A Nanobody Against an S-Ena Endospore Appendage

Our starting design is a 126-residue nanobody that lays all three CDR loops against the strands and loops of an S-Ena type endospore appendage protein from Bacillaceae.

Target: MNIRKQNHSIPPIHCHDVPHKVTACKKRLVGNEICGNIKQDCNGEFVTYWKAIGITPLPSGSVTVMNKSNCVMTVGANLDCYGCSCDGSCTNVKLFTLTEKDQSKSITLGSIACLMISCDGEVNQKASGRFCIELHYEKDCLPGEAD

Starting design: QVQLVESGGGLVQAGGSLRLSCAVSGRIDILYPMGWFRQAPGKEREFVAGISWAGITTYVADSAKGRFTISRDNAKNSVYLQMDSLKPEDTALYYCAAQPVRGGGLKLKPEDVDYWGQGTQVTVSS

Here is the predicted structure of the unmutated complex.
Amino acid sequence: MNIRKQNHSIPPIHCHDVPHKVTACKKRLVGNEICGNIKQDCNGEFVTYWKAIGITPLPSGSVTVMNKSNCVMTVGANLDCYGCSCDGSCTNVKLFTLTEKDQSKSITLGSIACLMISCDGEVNQKASGRFCIELHYEKDCLPGEAD
Amino acid sequence: QVQLVESGGGLVQAGGSLRLSCAVSGRIDILYPMGWFRQAPGKEREFVAGISWAGITTYVADSAKGRFTISRDNAKNSVYLQMDSLKPEDTALYYCAAQPVRGGGLKLKPEDVDYWGQGTQVTVSS
Repeated sequence: MNIRKQNHSIPPIHCHDVPHKVTACKKRLVGNEICGNIKQDCNGEFVTYWKAIGITPLPSGSVTVMNKSNCVMTVGANLDCYGCSCDGSCTNVKLFTLTEKDQSKSITLGSIACLMISCDGEVNQKASGRFCIELHYEKDCLPGEAD
Repeated sequence: QVQLVESGGGLVQAGGSLRLSCAVSGRIDILYPMGWFRQAPGKEREFVAGISWAGITTYVADSAKGRFTISRDNAKNSVYLQMDSLKPEDTALYYCAAQPVRGGGLKLKPEDVDYWGQGTQVTVSS
């Protein structure tokens, strides 16, 4: 299985490919990996670490979170609407908790719109960790075909 | 669907204690944070306390700090408000409240709460 690094090479653009009435084209799937550090107060607030904007349909993918602190991490996501800030028809959900230092967990989701993390601990305690998201989503047709 | 059902209210003398309970049912995975509000006659609904999912982190309003304790038991899908050293000014209708999971903290705002219980009356006599 080839895991695509964050390489979305653009196909060559052909200057002579003037648009005309063309057959329907198939969107292509692309993959990328987004990783980052988790750093936040253990005050029970959800902090958003990633969100999809303008990707339709929403990407599918896998989320891995690693807890490097003694705080309890609760991992949440939105599965149906952009940006963790949808109207009442959209759902942010809690996915799992990481209760121990050096614990990691992963989940694969059919669609994901955002990733958020809440950390619980003593007053003024800090959480640390990492997240990685492997995403797959549809992208527009290649250059040289109908729009 | 989500349902919140409060219980434990009643009449108590000043200095006394009450423990409110909020039973949560339905899509609990969409709720965060949860908390308590109260509303005295002629006043706006006032935040009392909020609690994280794990139940370790809490936020208590200044008017209740040191006297009220919020807790939860996720095995029973319940959130509690222990009210000690009650004063007549604590007399109010107490509401269990829940927000959808989204960014932000444990201090809930009434306009952000999507799910309310029907309330339980607490009356503190002099």

Numbering runs sequentially along each chain, not by an antibody scheme. CDR1 meets the target's Gly44, Phe46, Thr91, Lys94 and Ser118. CDR2 gathers around the target's Asp120, reaching Asn43, Val72 and Lys94, while CDR3 sets Val101 against the target's Phe46, Asn92 and Met116.

Every structure and binding outcome here is computed from modelled interfaces, not measured. Each design is compared with its parent, the best so far. Substitutions are always in the nanobody, and the residues they touch are the target's.

Ile56 rests on the target's Val72, Asp120 and Gly121, and Gly104 grazes Glu45 and Phe46. Does Ile56Glu + Gly104Ser outperform the parent?

Prediction: No, it falls far short, with no reliable pose. A carboxylate beside Asp120 could be repelled, though the lost glycine may also matter.

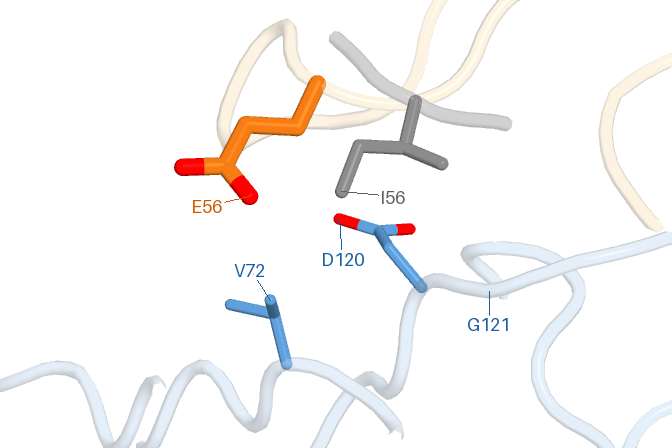
Ile56Glu beside Val72, Asp120 and Gly121, with the old side chain gray, the new one orange and the target's residues blue. Here and below, any dashes link polar atoms that lie close in one sampled model; only those that persist from model to model count as bonds in the text.

Leu31 brushes the target's Lys94; Tyr32 lies on Phe46 and hydrogen-bonds to Ser118 and the Gly44 backbone. Is Leu31Tyr + Tyr32Trp harmful or helpful?

Prediction: Harmful, and the placement becomes uncertain. Two enlarged neighbours may crowd the surface, and tryptophan lacks tyrosine's hydroxyl.

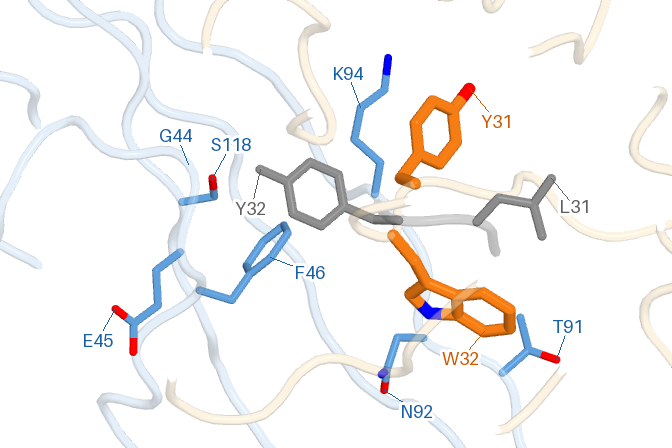
Leu31Tyr + Tyr32Trp near Gly44, Phe46, Lys94 and Ser118.

Ile28 has no lasting target contact, and Trp53 leans on Lys94. Ile28Thr + Trp53Glu: good idea or bad for binding?

Prediction: Good; affinity rises, and this becomes the parent. Glu53 forms a salt bridge with Lys94, and the nanobody's Leu31 settles onto Asn92. Thr28 stays unengaged, so the charge pair is the likelier cause, though it is not isolated.

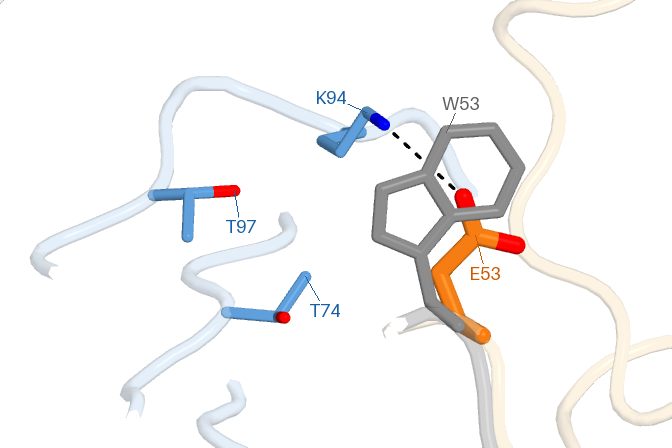
Trp53Glu with Thr74, Lys94 and Thr97.

Glu53 now pairs with the target's Lys94, while Ile56 contacts Val72 and Asp120. What does Glu53Trp + Ile56Tyr do to the strength of the complex?

Prediction: It weakens it greatly. Trp53 lies against Thr74 and Lys94; Tyr56 keeps both partners and adds a backbone hydrogen bond to Asp120. These contacts apparently cannot offset the lost salt bridge, and tyrosine's bulk may carry its own cost.

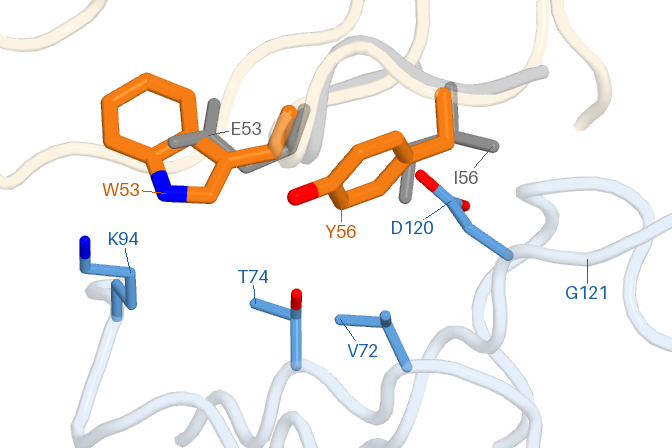
Glu53Trp + Ile56Tyr with Val72, Thr74, Lys94 and Asp120.

Take the same salt-bridging Glu53, together with Thr58, which has no stable target partner. How would you characterise Glu53Trp + Thr58Ser?

Prediction: Impaired binding. Trp53 again covers Thr74 and Lys94, and Ser58 remains free. Both designs that restore tryptophan lose ground despite keeping Thr28, strengthening the case for glutamate.

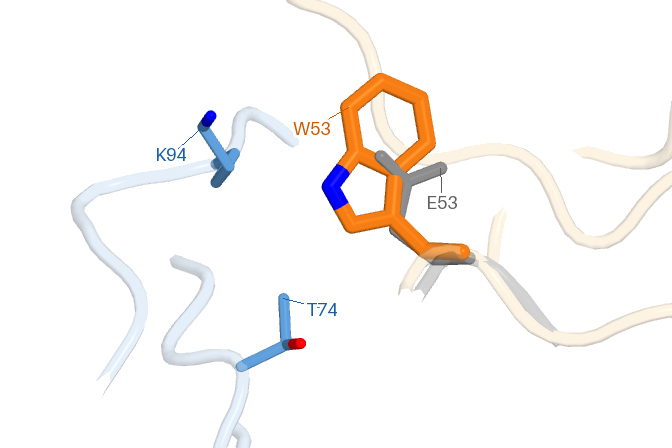
Glu53Trp beside Thr74 and Lys94.

Ser52 hydrogen-bonds to the target's Asp120, and Thr57 touches Asn43. Does Ser52Tyr + Thr57Val bind better than the parent?

Prediction: No, it underperforms. Tyr52 lies on Gly44 and Glu45, and Val57 on Asn43 and Asp120. Although the nanobody's Ala54 gains a backbone bond to Asp120, losing two small hydroxyl side chains near that carboxylate probably costs more.

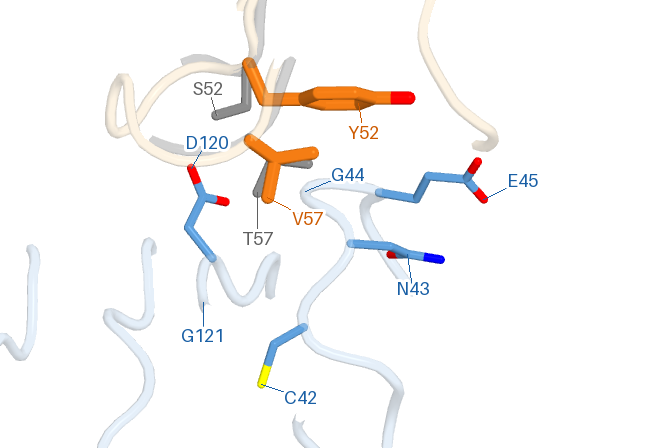
Ser52Tyr + Thr57Val among Asn43, Gly44, Glu45 and Asp120.

Arg27 skims the target's Thr91 and Val93. In this parent, Leu31 nestles among Phe46, Asn92, Val93 and Lys94, with a backbone-to-backbone hydrogen bond to Asn92. Does Arg27Tyr + Leu31Ala help or harm?

Prediction: It harms. Tyr27 finds no regular partner, and Ala31 retains only Lys94. Emptying the leucine's site is the likely cost, though Arg27 may contribute.

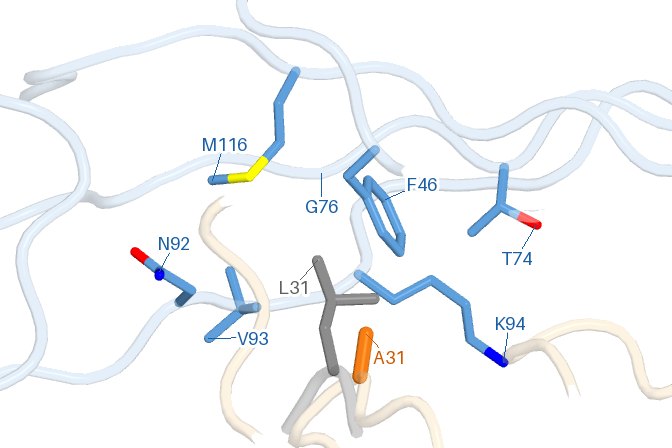
Leu31Ala with Phe46, Asn92, Val93 and Lys94.

Stay with Leu31, its four partners and its bond to the target's Asn92. Is Leu31Pro alone a good or bad idea?

Prediction: Bad; binding drops. Proline touches all four, but the backbone hydrogen bond disappears. Its ring removes the amide hydrogen and constrains the loop, suggesting that backbone geometry matters alongside packing.

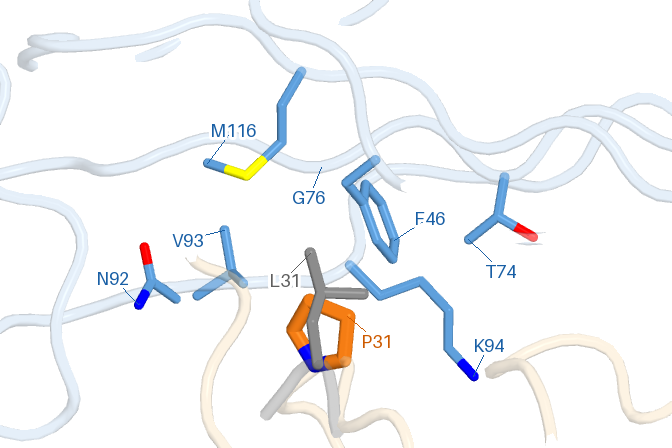
Leu31Pro amid Phe46, Asn92, Val93 and Lys94.

Pro33, at the end of CDR1, makes no sustained contact with the target. What does Pro33Val do to the complex?

Prediction: It strengthens it, giving a new parent. Val33 also stays off the target, but the nanobody's Glu53 now reaches Phe46. The effect seems indirect: releasing proline's constraint may let the neighbouring loops settle better.

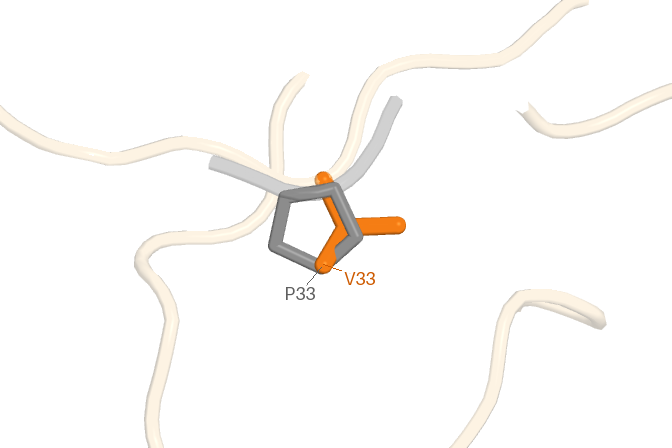
Pro33Val, with no target residue close enough to draw.

Val101 presses on the target's Phe46 and hydrogen-bonds through its backbone to Asn92. How would you describe binding with Val101Ser?

Prediction: Impaired, and we keep valine. Serine preserves both contacts, so their presence alone explains nothing. A small polar side chain presumably covers the aromatic ring less well than a branched hydrocarbon.

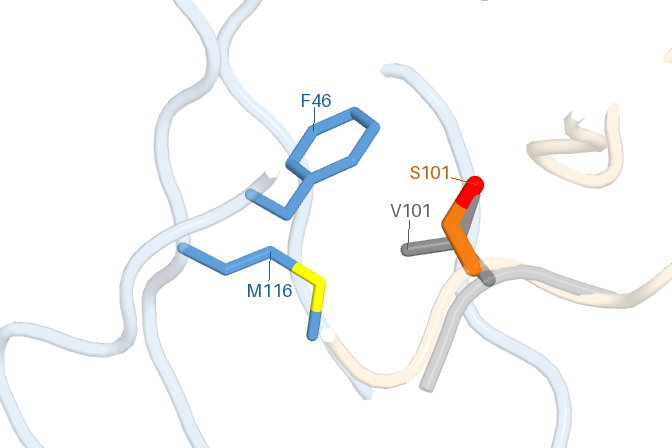
Val101Ser beside Phe46 and Met116.

Ala54 sits against the target's Asp120, and Val101 holds Phe46 and Asn92. Does Ala54Val + Val101Ile beat the parent?

Prediction: No, they perform alike, so the parent stays. Ile101 keeps valine's contacts. Val54 adds Val72, but the nanobody's Ile56 leaves that residue and Glu53 leaves Phe46, so gains and losses may cancel.

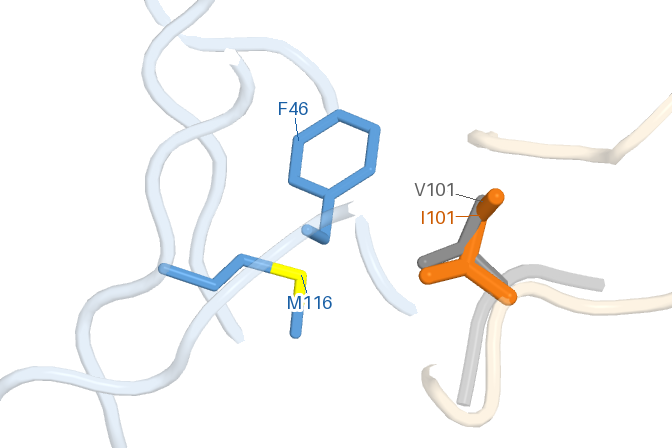
Val101Ile next to Phe46 and Met116.

Start again from Ala54 on Asp120 and Val101 on Phe46 and Asn92. Is Ala54Gly + Val101Ile helpful or harmful?

Prediction: Harmful. Ile101 behaves as before, while Gly54 only grazes Thr74 and Asp120. Since this design differs from the previous one only at position 54, that position seems to need a side chain, for packing or to steady the loop.

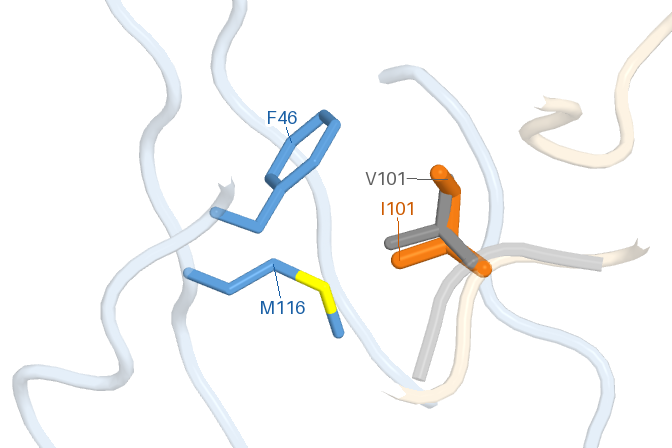
Val101Ile with Phe46 and Met116.

Ile30 rests on the target's Thr91, and Tyr115 has no persistent partner. Ile30Ser + Tyr115Lys: good idea or bad?

Prediction: Neither; binding holds steady, and the parent remains. Ser30 exchanges packing for a hydrogen bond to Thr91, while Lys115 stays unengaged. Threonine offers both a methyl and a hydroxyl, so it may accept either kind of neighbour.

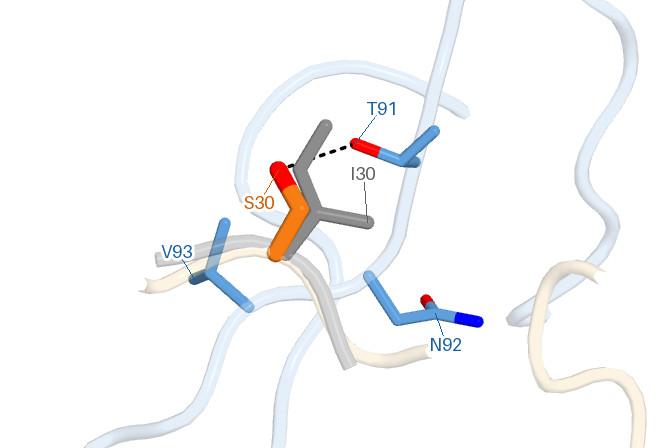
Ile30Ser near Thr91, Asn92 and Val93.

Asp29 shares a backbone-to-backbone hydrogen bond with the target's Lys94. How does Asp29Asn affect the strength of the complex?

Prediction: Not notably, so we keep aspartate. Asn29 makes the same bond. The contact belongs to the main chain, which probably explains why the charge is dispensable.

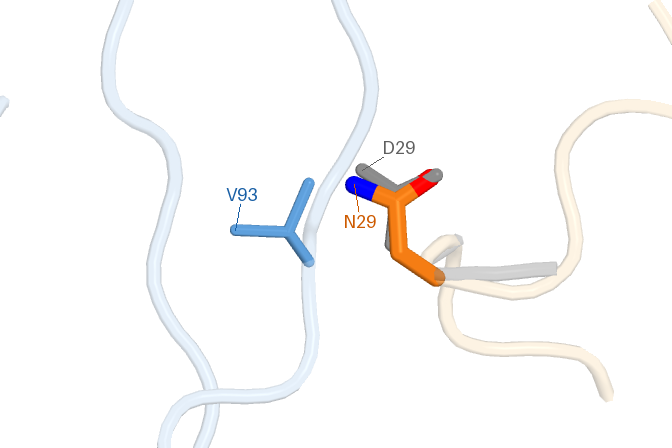
Asp29Asn beside Val93.

In CDR3, Pro100 has no firm target contact and Leu106 just brushes Asn43. How would you characterise Pro100Leu + Leu106Phe?

Prediction: Improved binding, and both are carried forward. Leu100 packs against Cys86 and Thr91, while Phe106 makes no lasting contact. Elsewhere in the nanobody, Arg102 reaches Cys86, Val101 reaches Met116 and Glu53 hydrogen-bonds to Thr74. Leucine's added nonpolar contact is a plausible cause, but phenylalanine could help shape the loop.

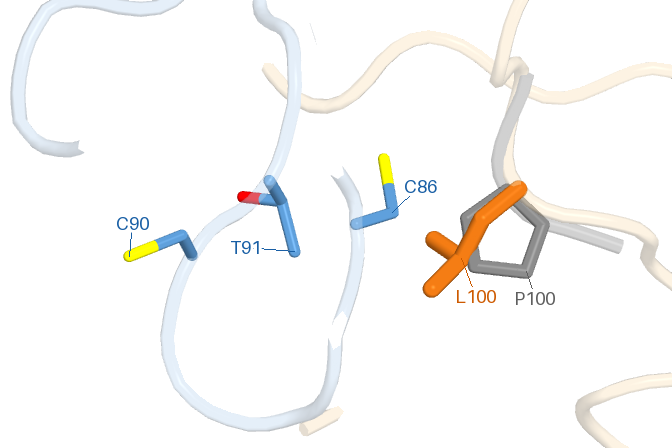
Pro100Leu with Cys86, Cys90 and Thr91.

Leu100 now covers the target's Cys86 and Thr91, and Gly103 lightly touches Phe46 and Met116. Does Leu100Ser + Gly103Lys outdo the parent?

Prediction: No, it does worse. Neither new residue holds the target, and the nanobody loses Glu53's bond to Thr74 and Val101's contact with Met116. This fits a role for Leu100, although replacing a flexible glycine could also hurt.

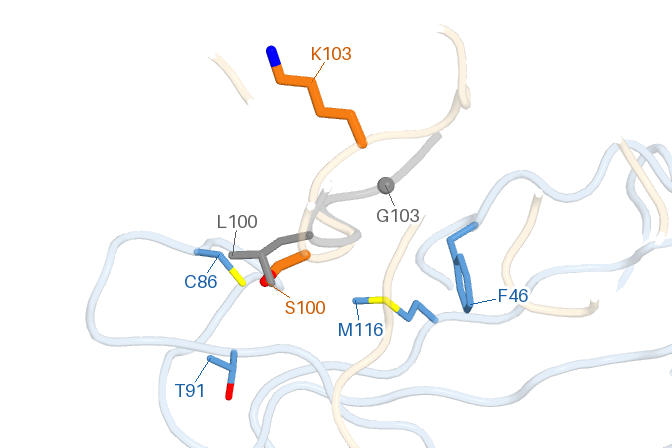
Leu100Ser + Gly103Lys near Phe46, Cys86, Thr91 and Met116.

Glu53 engages the target's Phe46, Thr74 and Lys94; Val101 engages Phe46, Met116 and Asn92. Does Glu53Lys + Val101Ala harm or help?

Prediction: It harms severely, leaving no dependable pose. Lysine would face the like charge of Lys94, and alanine would cover less of Phe46. Their separate costs are unknown.

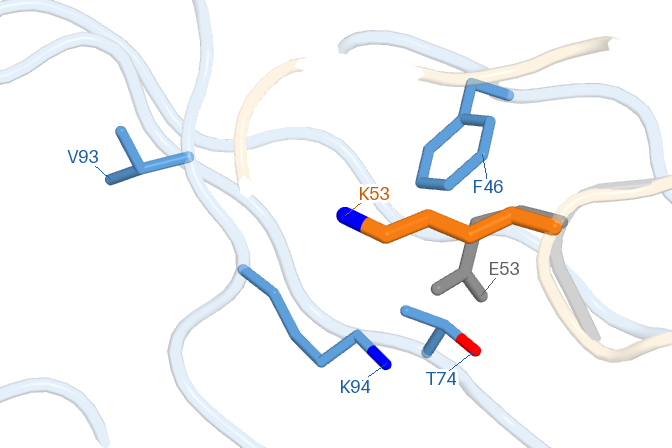
Glu53Lys, laid onto the parent's pose, with Phe46, Thr74, Val93 and Lys94.

Leu31 still sits among the target's Phe46, Asn92, Val93 and Lys94, its backbone bonded to Asn92. Leu31Phe: good or bad for binding?

Prediction: Bad; binding drops sharply. The ring keeps all four partners and adds Thr74 and Gly76, yet the backbone bond goes, as does the bond from the nanobody's Glu53 to Thr74. The larger side chain probably wedges the loops out of position, so touching more need not mean fitting better.

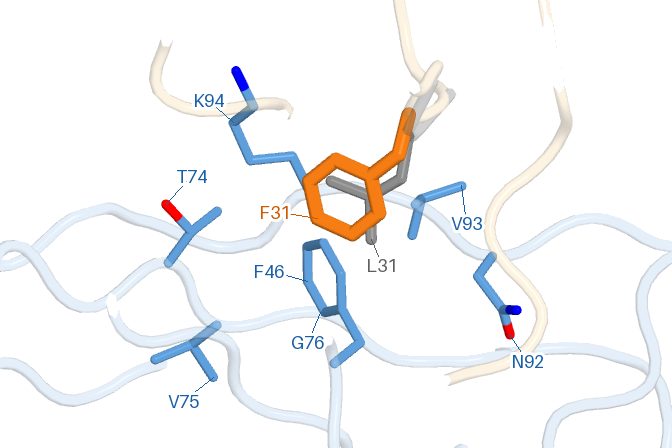
Leu31Phe among Phe46, Thr74, Gly76, Asn92 and Lys94.

The best design overall is therefore Ile28Thr + Pro33Val + Trp53Glu + Pro100Leu + Leu106Phe. It has a confidently modelled interface and is predicted to bind far better than the starting design.

Final design: QVQLVESGGGLVQAGGSLRLSCAVSGRTDILYVMGWFRQAPGKEREFVAGISEAGITTYVADSAKGRFTISRDNAKNSVYLQMDSLKPEDTALYYCAAQLVRGGGFKLKPEDVDYWGQGTQVTVSS

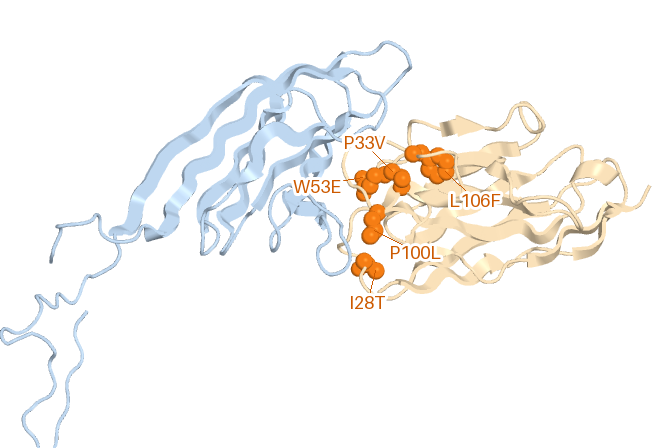
The whole final complex, with the target pale blue, the nanobody pale orange and the side chains that differ from the start as orange spheres.

So what does this target want? The predictions favor glutamate at nanobody position 53, pairing with the target's Lys94 and hydrogen-bonding to Thr74. They favor aliphatic side chains nearby: leucine at 31 among Phe46, Asn92, Val93 and Lys94, valine or perhaps isoleucine at 101 on Phe46, and leucine at 100 against Cys86 and Thr91. Around the target's Asp120, they favor small hydroxyl residues at 52 and 57, alanine or valine at 54, and isoleucine at 56. Backbone hydrogen bonds from positions 29, 31, 101 and 104 to the target's Lys94, Asn92 and Phe46 help hold the loops in place. Valine is preferred to proline at 33, while 29 and 30 appear more forgiving.

The predictions discourage an aromatic, proline or alanine at 31, tryptophan or lysine at 53, glycine at 54, glutamate or tyrosine at 56, and serine at 100 or 101, though many of these were seen only in paired substitutions. Above all, they favor matching the charge of the target's Lys94 and filling the nonpolar sites without disturbing the backbone hydrogen bonds.